# A helical minibinder against the sorting nexin-18 PX domain

This site on the PX domain of mouse sorting nexin-18 posed a problem of mixed chemistry. Aromatic side chains lay among lysines, arginines and an aspartate, so a binder had to cover nonpolar surface while accommodating the charges beside it. All structures and outcomes here came from a structure prediction model, and real binding may differ.

Target sequence: FQCTIDDPTKQTKFKGMKSYISYKLVPTHTQVPVHRRYKHFDWLYARLAEKFPVISVPHLPEKQATGRFEEDFISKRRKGLIWWMNHMASHPVLAQCDVFQHFLTCPSSTD

Starting binder: NALERAQRRYRAMMRRARRVRRRLRRKRANAQSAEDEMIIDDLEDELFKIKMLLADMRQDMRFLRALQNQ

This is the structural model for those sequences.
Amino acid sequence: FQCTIDDPTKQTKFKGMKSYISYKLVPTHTQVPVHRRYKHFDWLYARLAEKFPVISVPHLPEKQATGRFEEDFISKRRKGLIWWMNHMASHPVLAQCDVFQHFLTCPSSTD
Amino acid sequence: NALERAQRRYRAMMRRARRVRRRLRRKRANAQSAEDEMIIDDLEDELFKIKMLLADMRQDMRFLRALQNQ
Repeated sequence: FQCTIDDPTKQTKFKGMKSYISYKLVPTHTQVPVHRRYKHFDWLYARLAEKFPVISVPHLPEKQATGRFEEDFISKRRKGLIWWMNHMASHPVLAQCDVFQHFLTCPSSTD
Repeated sequence: NALERAQRRYRAMMRRARRVRRRLRRKRANAQSAEDEMIIDDLEDELFKIKMLLADMRQDMRFLRALQNQ
């Protein structure tokens, strides 16, 4: 399957004290959008690398650099996340992992 | 054995999930400040991670049960 990643959206919480970028993911096999932020991808990467130490899990795009809300940084990260997600989705072992499938389908943690 | 160990880990994670859900409900009911919103965000993130871990543990247990039936 494939997954689209669009709509990088700046989210502001804690009365403007904290901001982050939210990405909209739509897997082709579910057609149901979910919203994830970079730290969710980072956690998933670490979990899969721990579970499958023999598999070379693709590296995520770089973590926070200065100017994390700049449009060219946001665009570059989005493209890197698309690349990462589609390599994961095409992997015969990683794509079938339940933690990965739940990452693609689990509603936001607000539930 | 391996299945029993997996079952114990799953039950422990389920207990942790219930604790986080209780704290989240209480904080949501009483939230009045930016600090309360930060605590709610942290609890929501922890619950998200626990849900993903529970899914992974269920897959492991399905695999281990299949081995016992062969």

The binder met the target through its second helix. Each variant was made from, and compared with, the best design so far, called the parent sequence.

## The helix facing target Trp43, Arg47 and Lys51

D56F was predicted to impair binding. Binder Asp56 had formed salt bridges with target Arg47 and Lys51, which a bulky, uncharged ring could not replace. The variant had no reliable placement on the target.

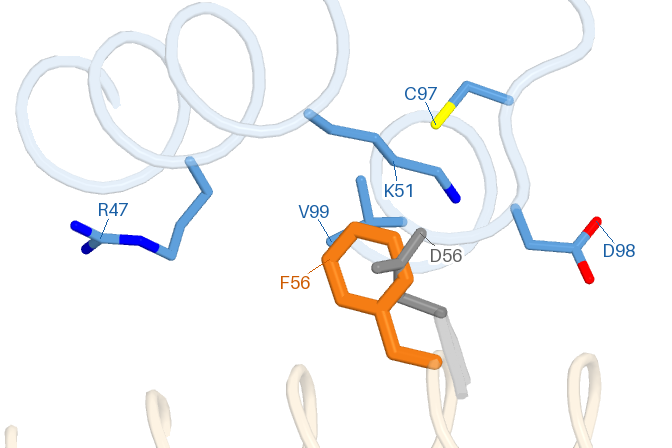
D56F near target Arg47 and Lys51, with the old side chain in gray, the new one in orange and target residues in blue. In every panel, a dashed line is a polar contact in that particular model; the text follows the consensus of the predictions, so the two can differ.

Computed binding also went down with D56N, and the pose was again uncertain. Asparagine kept roughly the size of aspartate, suggesting that the negative charge was what mattered here.

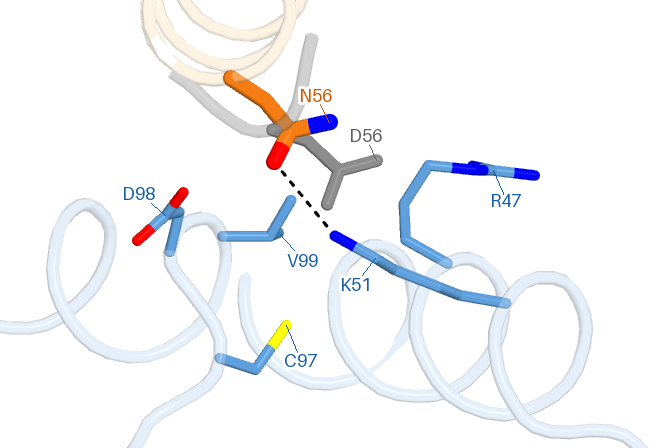
D56N near target Arg47, Lys51 and Val99.

Together, E37I and K49E were predicted to be deleterious. Binder Glu37 had rested against target Phe14, and binder Lys49 against target Trp43. Either contact might have suffered, but no dependable pose emerged and the two effects could not be separated.

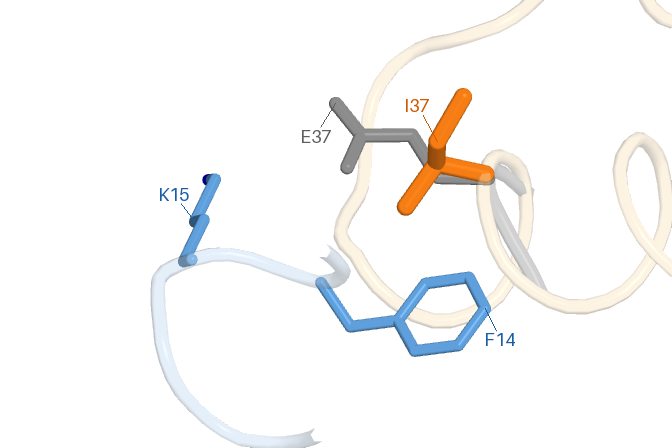
E37I near target Phe14 and Lys15, with the variant laid onto the parent's pose.

The variant carrying L53Q and A55R was computed to be unfavorable. Binder Leu53 had touched target Trp43 and Arg47, while binder Ala55 sat against target Asp98 and His102. Arginine may have been too large for that space, although an unresolved pose and the second substitution left the cause open.

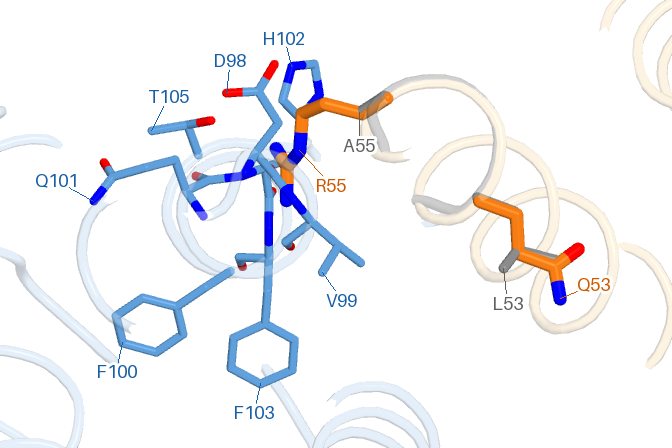
A55R and L53Q laid onto the parent's pose, with target Asp98, Val99 and His102.

## Polar contacts and the edges of the site

Q59F was predicted to impair binding. Binder Gln59 had hydrogen-bonded to the backbone of target Gln96 and Asp98. A phenylalanine side chain could not make those bonds, which may explain why the variant lacked a well-defined pose.

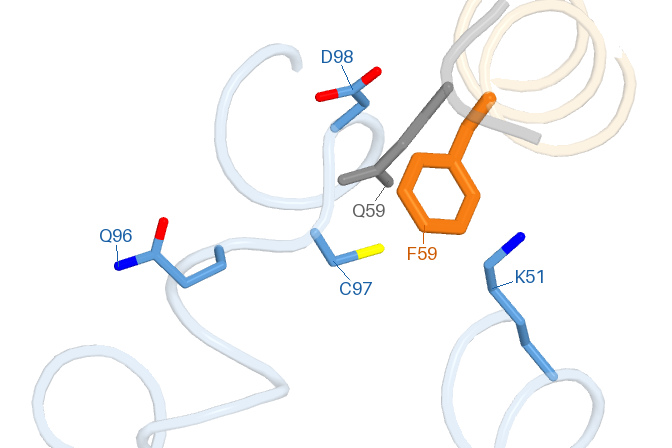
Q59F near target Gln96, Cys97 and Asp98.

With D45P, computed binding went down. Binder Asp45 had formed a hydrogen bond with target His40. Proline removed the carboxylate and, having no backbone amide hydrogen, probably disturbed the helix too. The complex could not be modelled reliably.

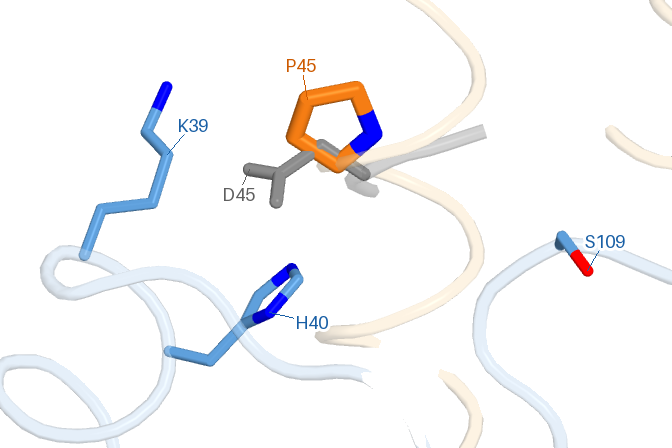
D45P near target Lys39 and His40.

D41Y was predicted to be neutral and was not kept. Binder Asp41 had formed a salt bridge with target Lys13 and touched Phe14. Tyrosine gave up the bridge, stayed against Phe14 and reached target Lys18, Tyr20 and Thr110. Elsewhere, gains included contact with target Met17, and losses included the bridge from binder Asp56 to target Arg47. These changes seemed to cancel.

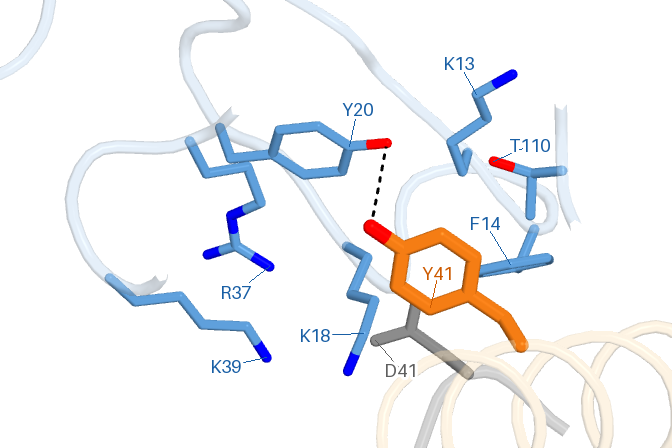
D41Y among target Lys13, Phe14, Lys18, Tyr20 and Thr110.

The combination of E37K and R58Q was computed to be unfavorable. Binder Glu37 had lain against target Phe14, whereas binder Arg58 only grazed target His102. A new positive charge near target Lys15 may have been repelled, but the pose was uncertain and neither substitution was tested alone.

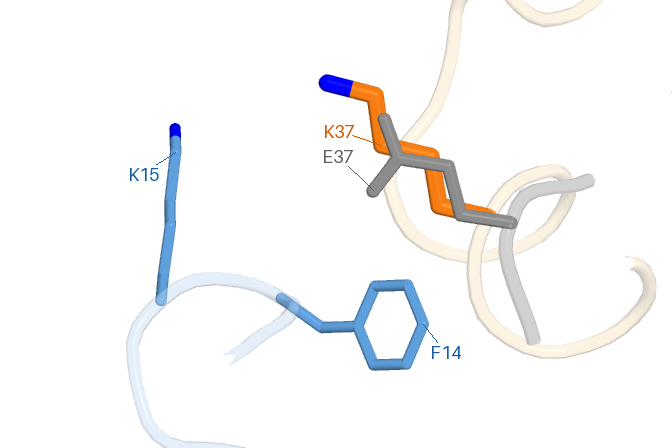
E37K near target Phe14 and Lys15.

R28W, in the binder's first helix, was predicted to be deleterious. Arg28 had only brushed target Ser109, and the variant had no trustworthy pose, so the contacts did not explain the result.

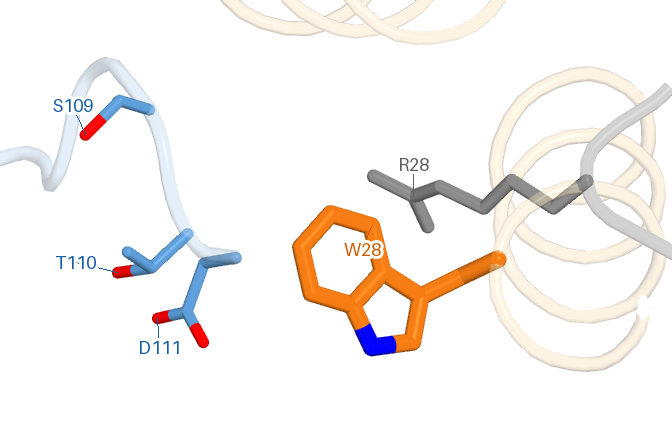
R28W near target Ser109, Thr110 and Asp111.

Pairing R28K with K49F left computed binding about the same, and the parent sequence stayed. Lysine preserved the charge at binder position 28, near target Ser109, and phenylalanine could in principle have replaced binder Lys49 against target Trp43. The variant's placement was too doubtful to confirm this.

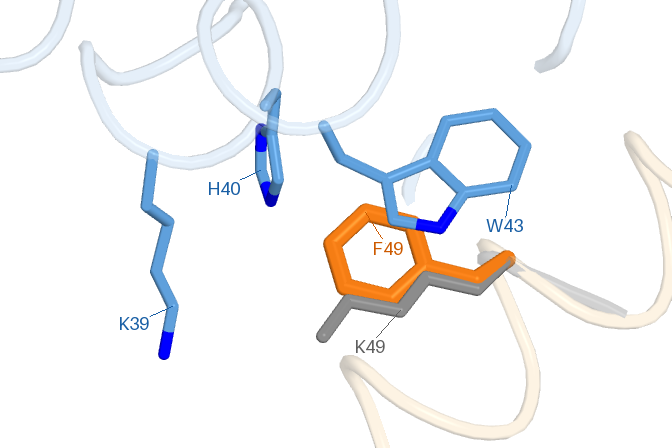
K49F near target Lys39, His40 and Trp43.

Q59V was predicted to impair binding. Like phenylalanine, valine lacked the amide with which binder Gln59 had reached the target backbone, and it was also less suited to a helix. No convincing pose was found.

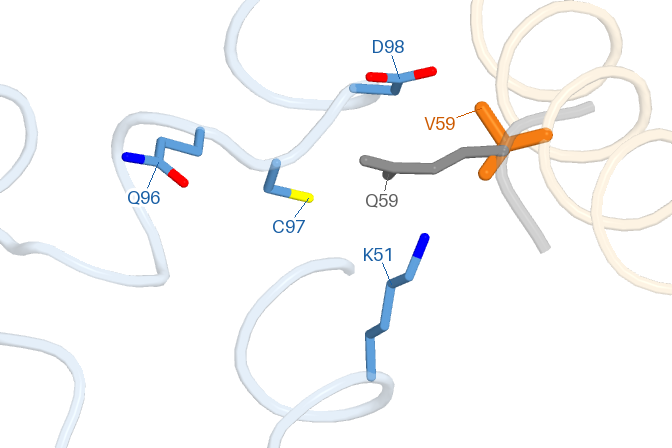
Q59V near target Gln96, Cys97 and Asp98.

## The central aromatic patch and the target's Phe14 loop

Computed binding went up with K51Q and M52L, and both entered the parent sequence. Binder Gln51 touched target Cys106, as lysine had. Binder Leu52 took over methionine's contacts with target Trp43, Val99, His102, Phe103 and Cys106. The unchanged partners did not explain the gain, which might have reflected leucine's lower flexibility, the removal of a positive charge, or both.

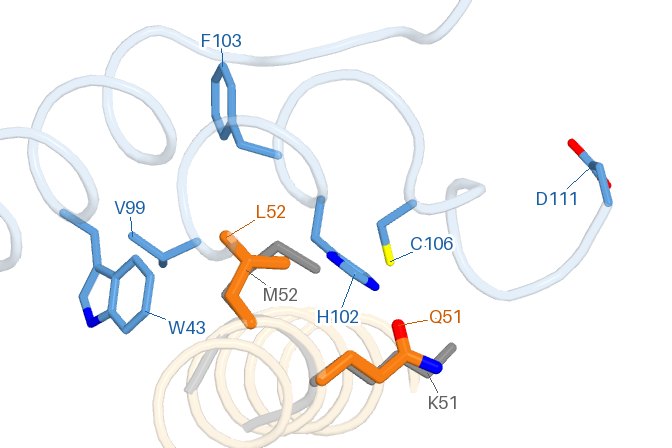
M52L and K51Q with target Trp43, Val99, His102, Phe103 and Cys106.

A34I was predicted to improve binding greatly and was carried forward. Binder Ala34 had reached only target Phe14, while isoleucine also met Lys15 and Met17. The larger hydrophobic side chain probably buried more of this region, outweighing lost contacts between binder Phe48 and target Phe103, and between binder Leu52 and target Val99.

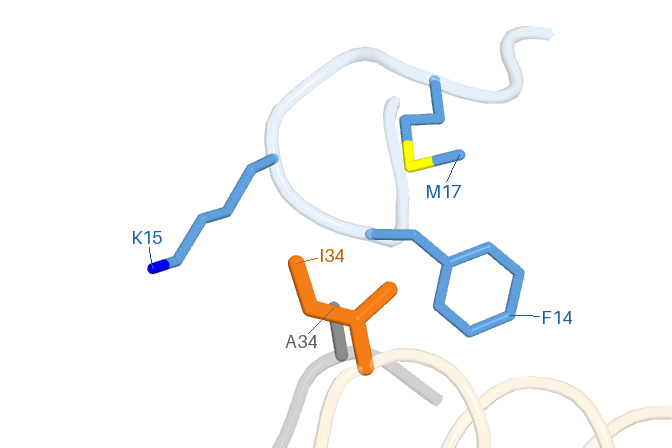
A34I near target Phe14, Lys15 and Met17.

M38E was computed to be strongly unfavorable. Binder Met38 had helped cover target Phe14. The variant could not be placed with confidence, plausibly because a carboxylate would have had to shed water to lie against the ring.

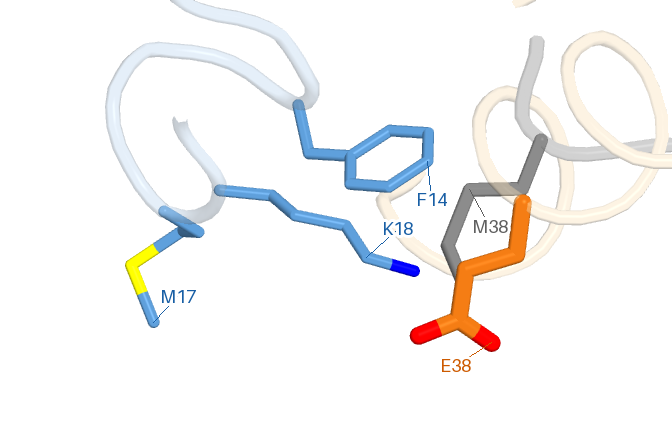
M38E near target Phe14, Met17 and Lys18.

With I34S and L52E together, computed binding went down sharply. Binder Ile34 had covered target Phe14, Lys15 and Met17, and binder Leu52 had sat among target Trp43, His102 and Phe103. Both hydrophobic side chains became polar and the pose became unreliable, though each substitution's share was unknown.

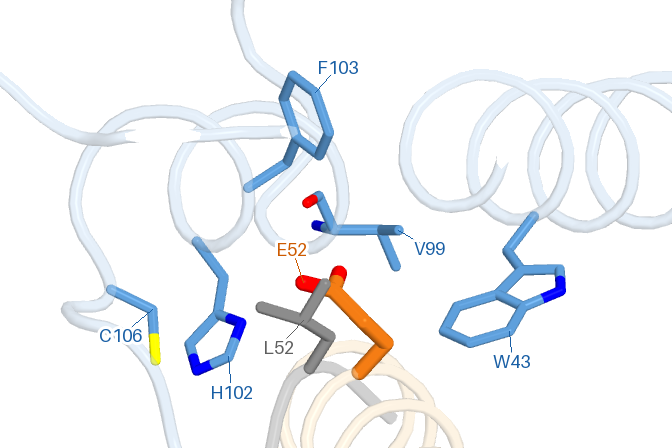
L52E near target Trp43, His102 and Phe103.

L53D was predicted to be beneficial and was kept. In the parent sequence, binder Leu53 had leaned on target Trp43, whereas aspartate formed a salt bridge with target Arg47. Binder Asp45 and Phe48 gained contact with Trp43, perhaps compensating for the leucine. The charge pair and this repacking apparently outweighed the loss of hydrogen bonds to target His40 and Gln96, and of binder Leu52's contact with target His102.

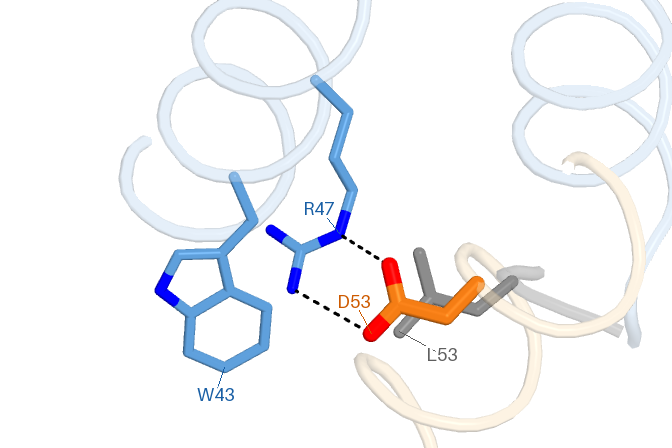
L53D near target Trp43 and Arg47.

## The interface as a whole

The best design combined A34I, K51Q, M52L and L53D. It was predicted to bind far better than the starting binder, and its interface was modelled with confidence.

Final binder: NALERAQRRYRAMMRRARRVRRRLRRKRANAQSIEDEMIIDDLEDELFKIQLDLADMRQDMRFLRALQNQ

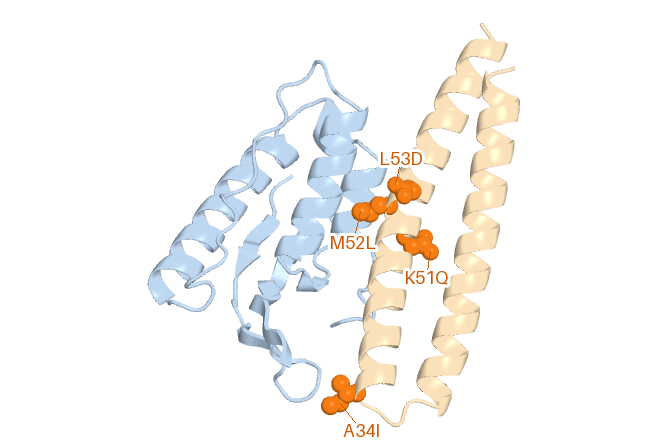
The final complex, with the target in pale blue, the binder in pale orange and side chains that differ from the start as orange spheres.

The predictions favored a helix with two hydrophobic anchors. Binder Ile34 and Met38 covered the target's Phe14 loop, where enlarging position 34 gave the largest computed gain. Binder Phe48 and Leu52 covered the patch around target Trp43 and Phe103.

Around these anchors, the favored design matched the target's charges. Binder aspartates at 41, 45 and 53 paired with target Lys13, Lys39 and Arg47, respectively, and those at 56 and 60 with target Lys51. Position 41 also tolerated tyrosine. At target Asp98, binder Gln59 bonded to the backbone and binder Arg62 paired with the side chain.

The predictions argued against removing the charge at binder position 56, placing nonpolar residues at 59, introducing proline at 45 or putting an acid at 38. They also disfavored tryptophan at 28 and making 34 and 52 polar together.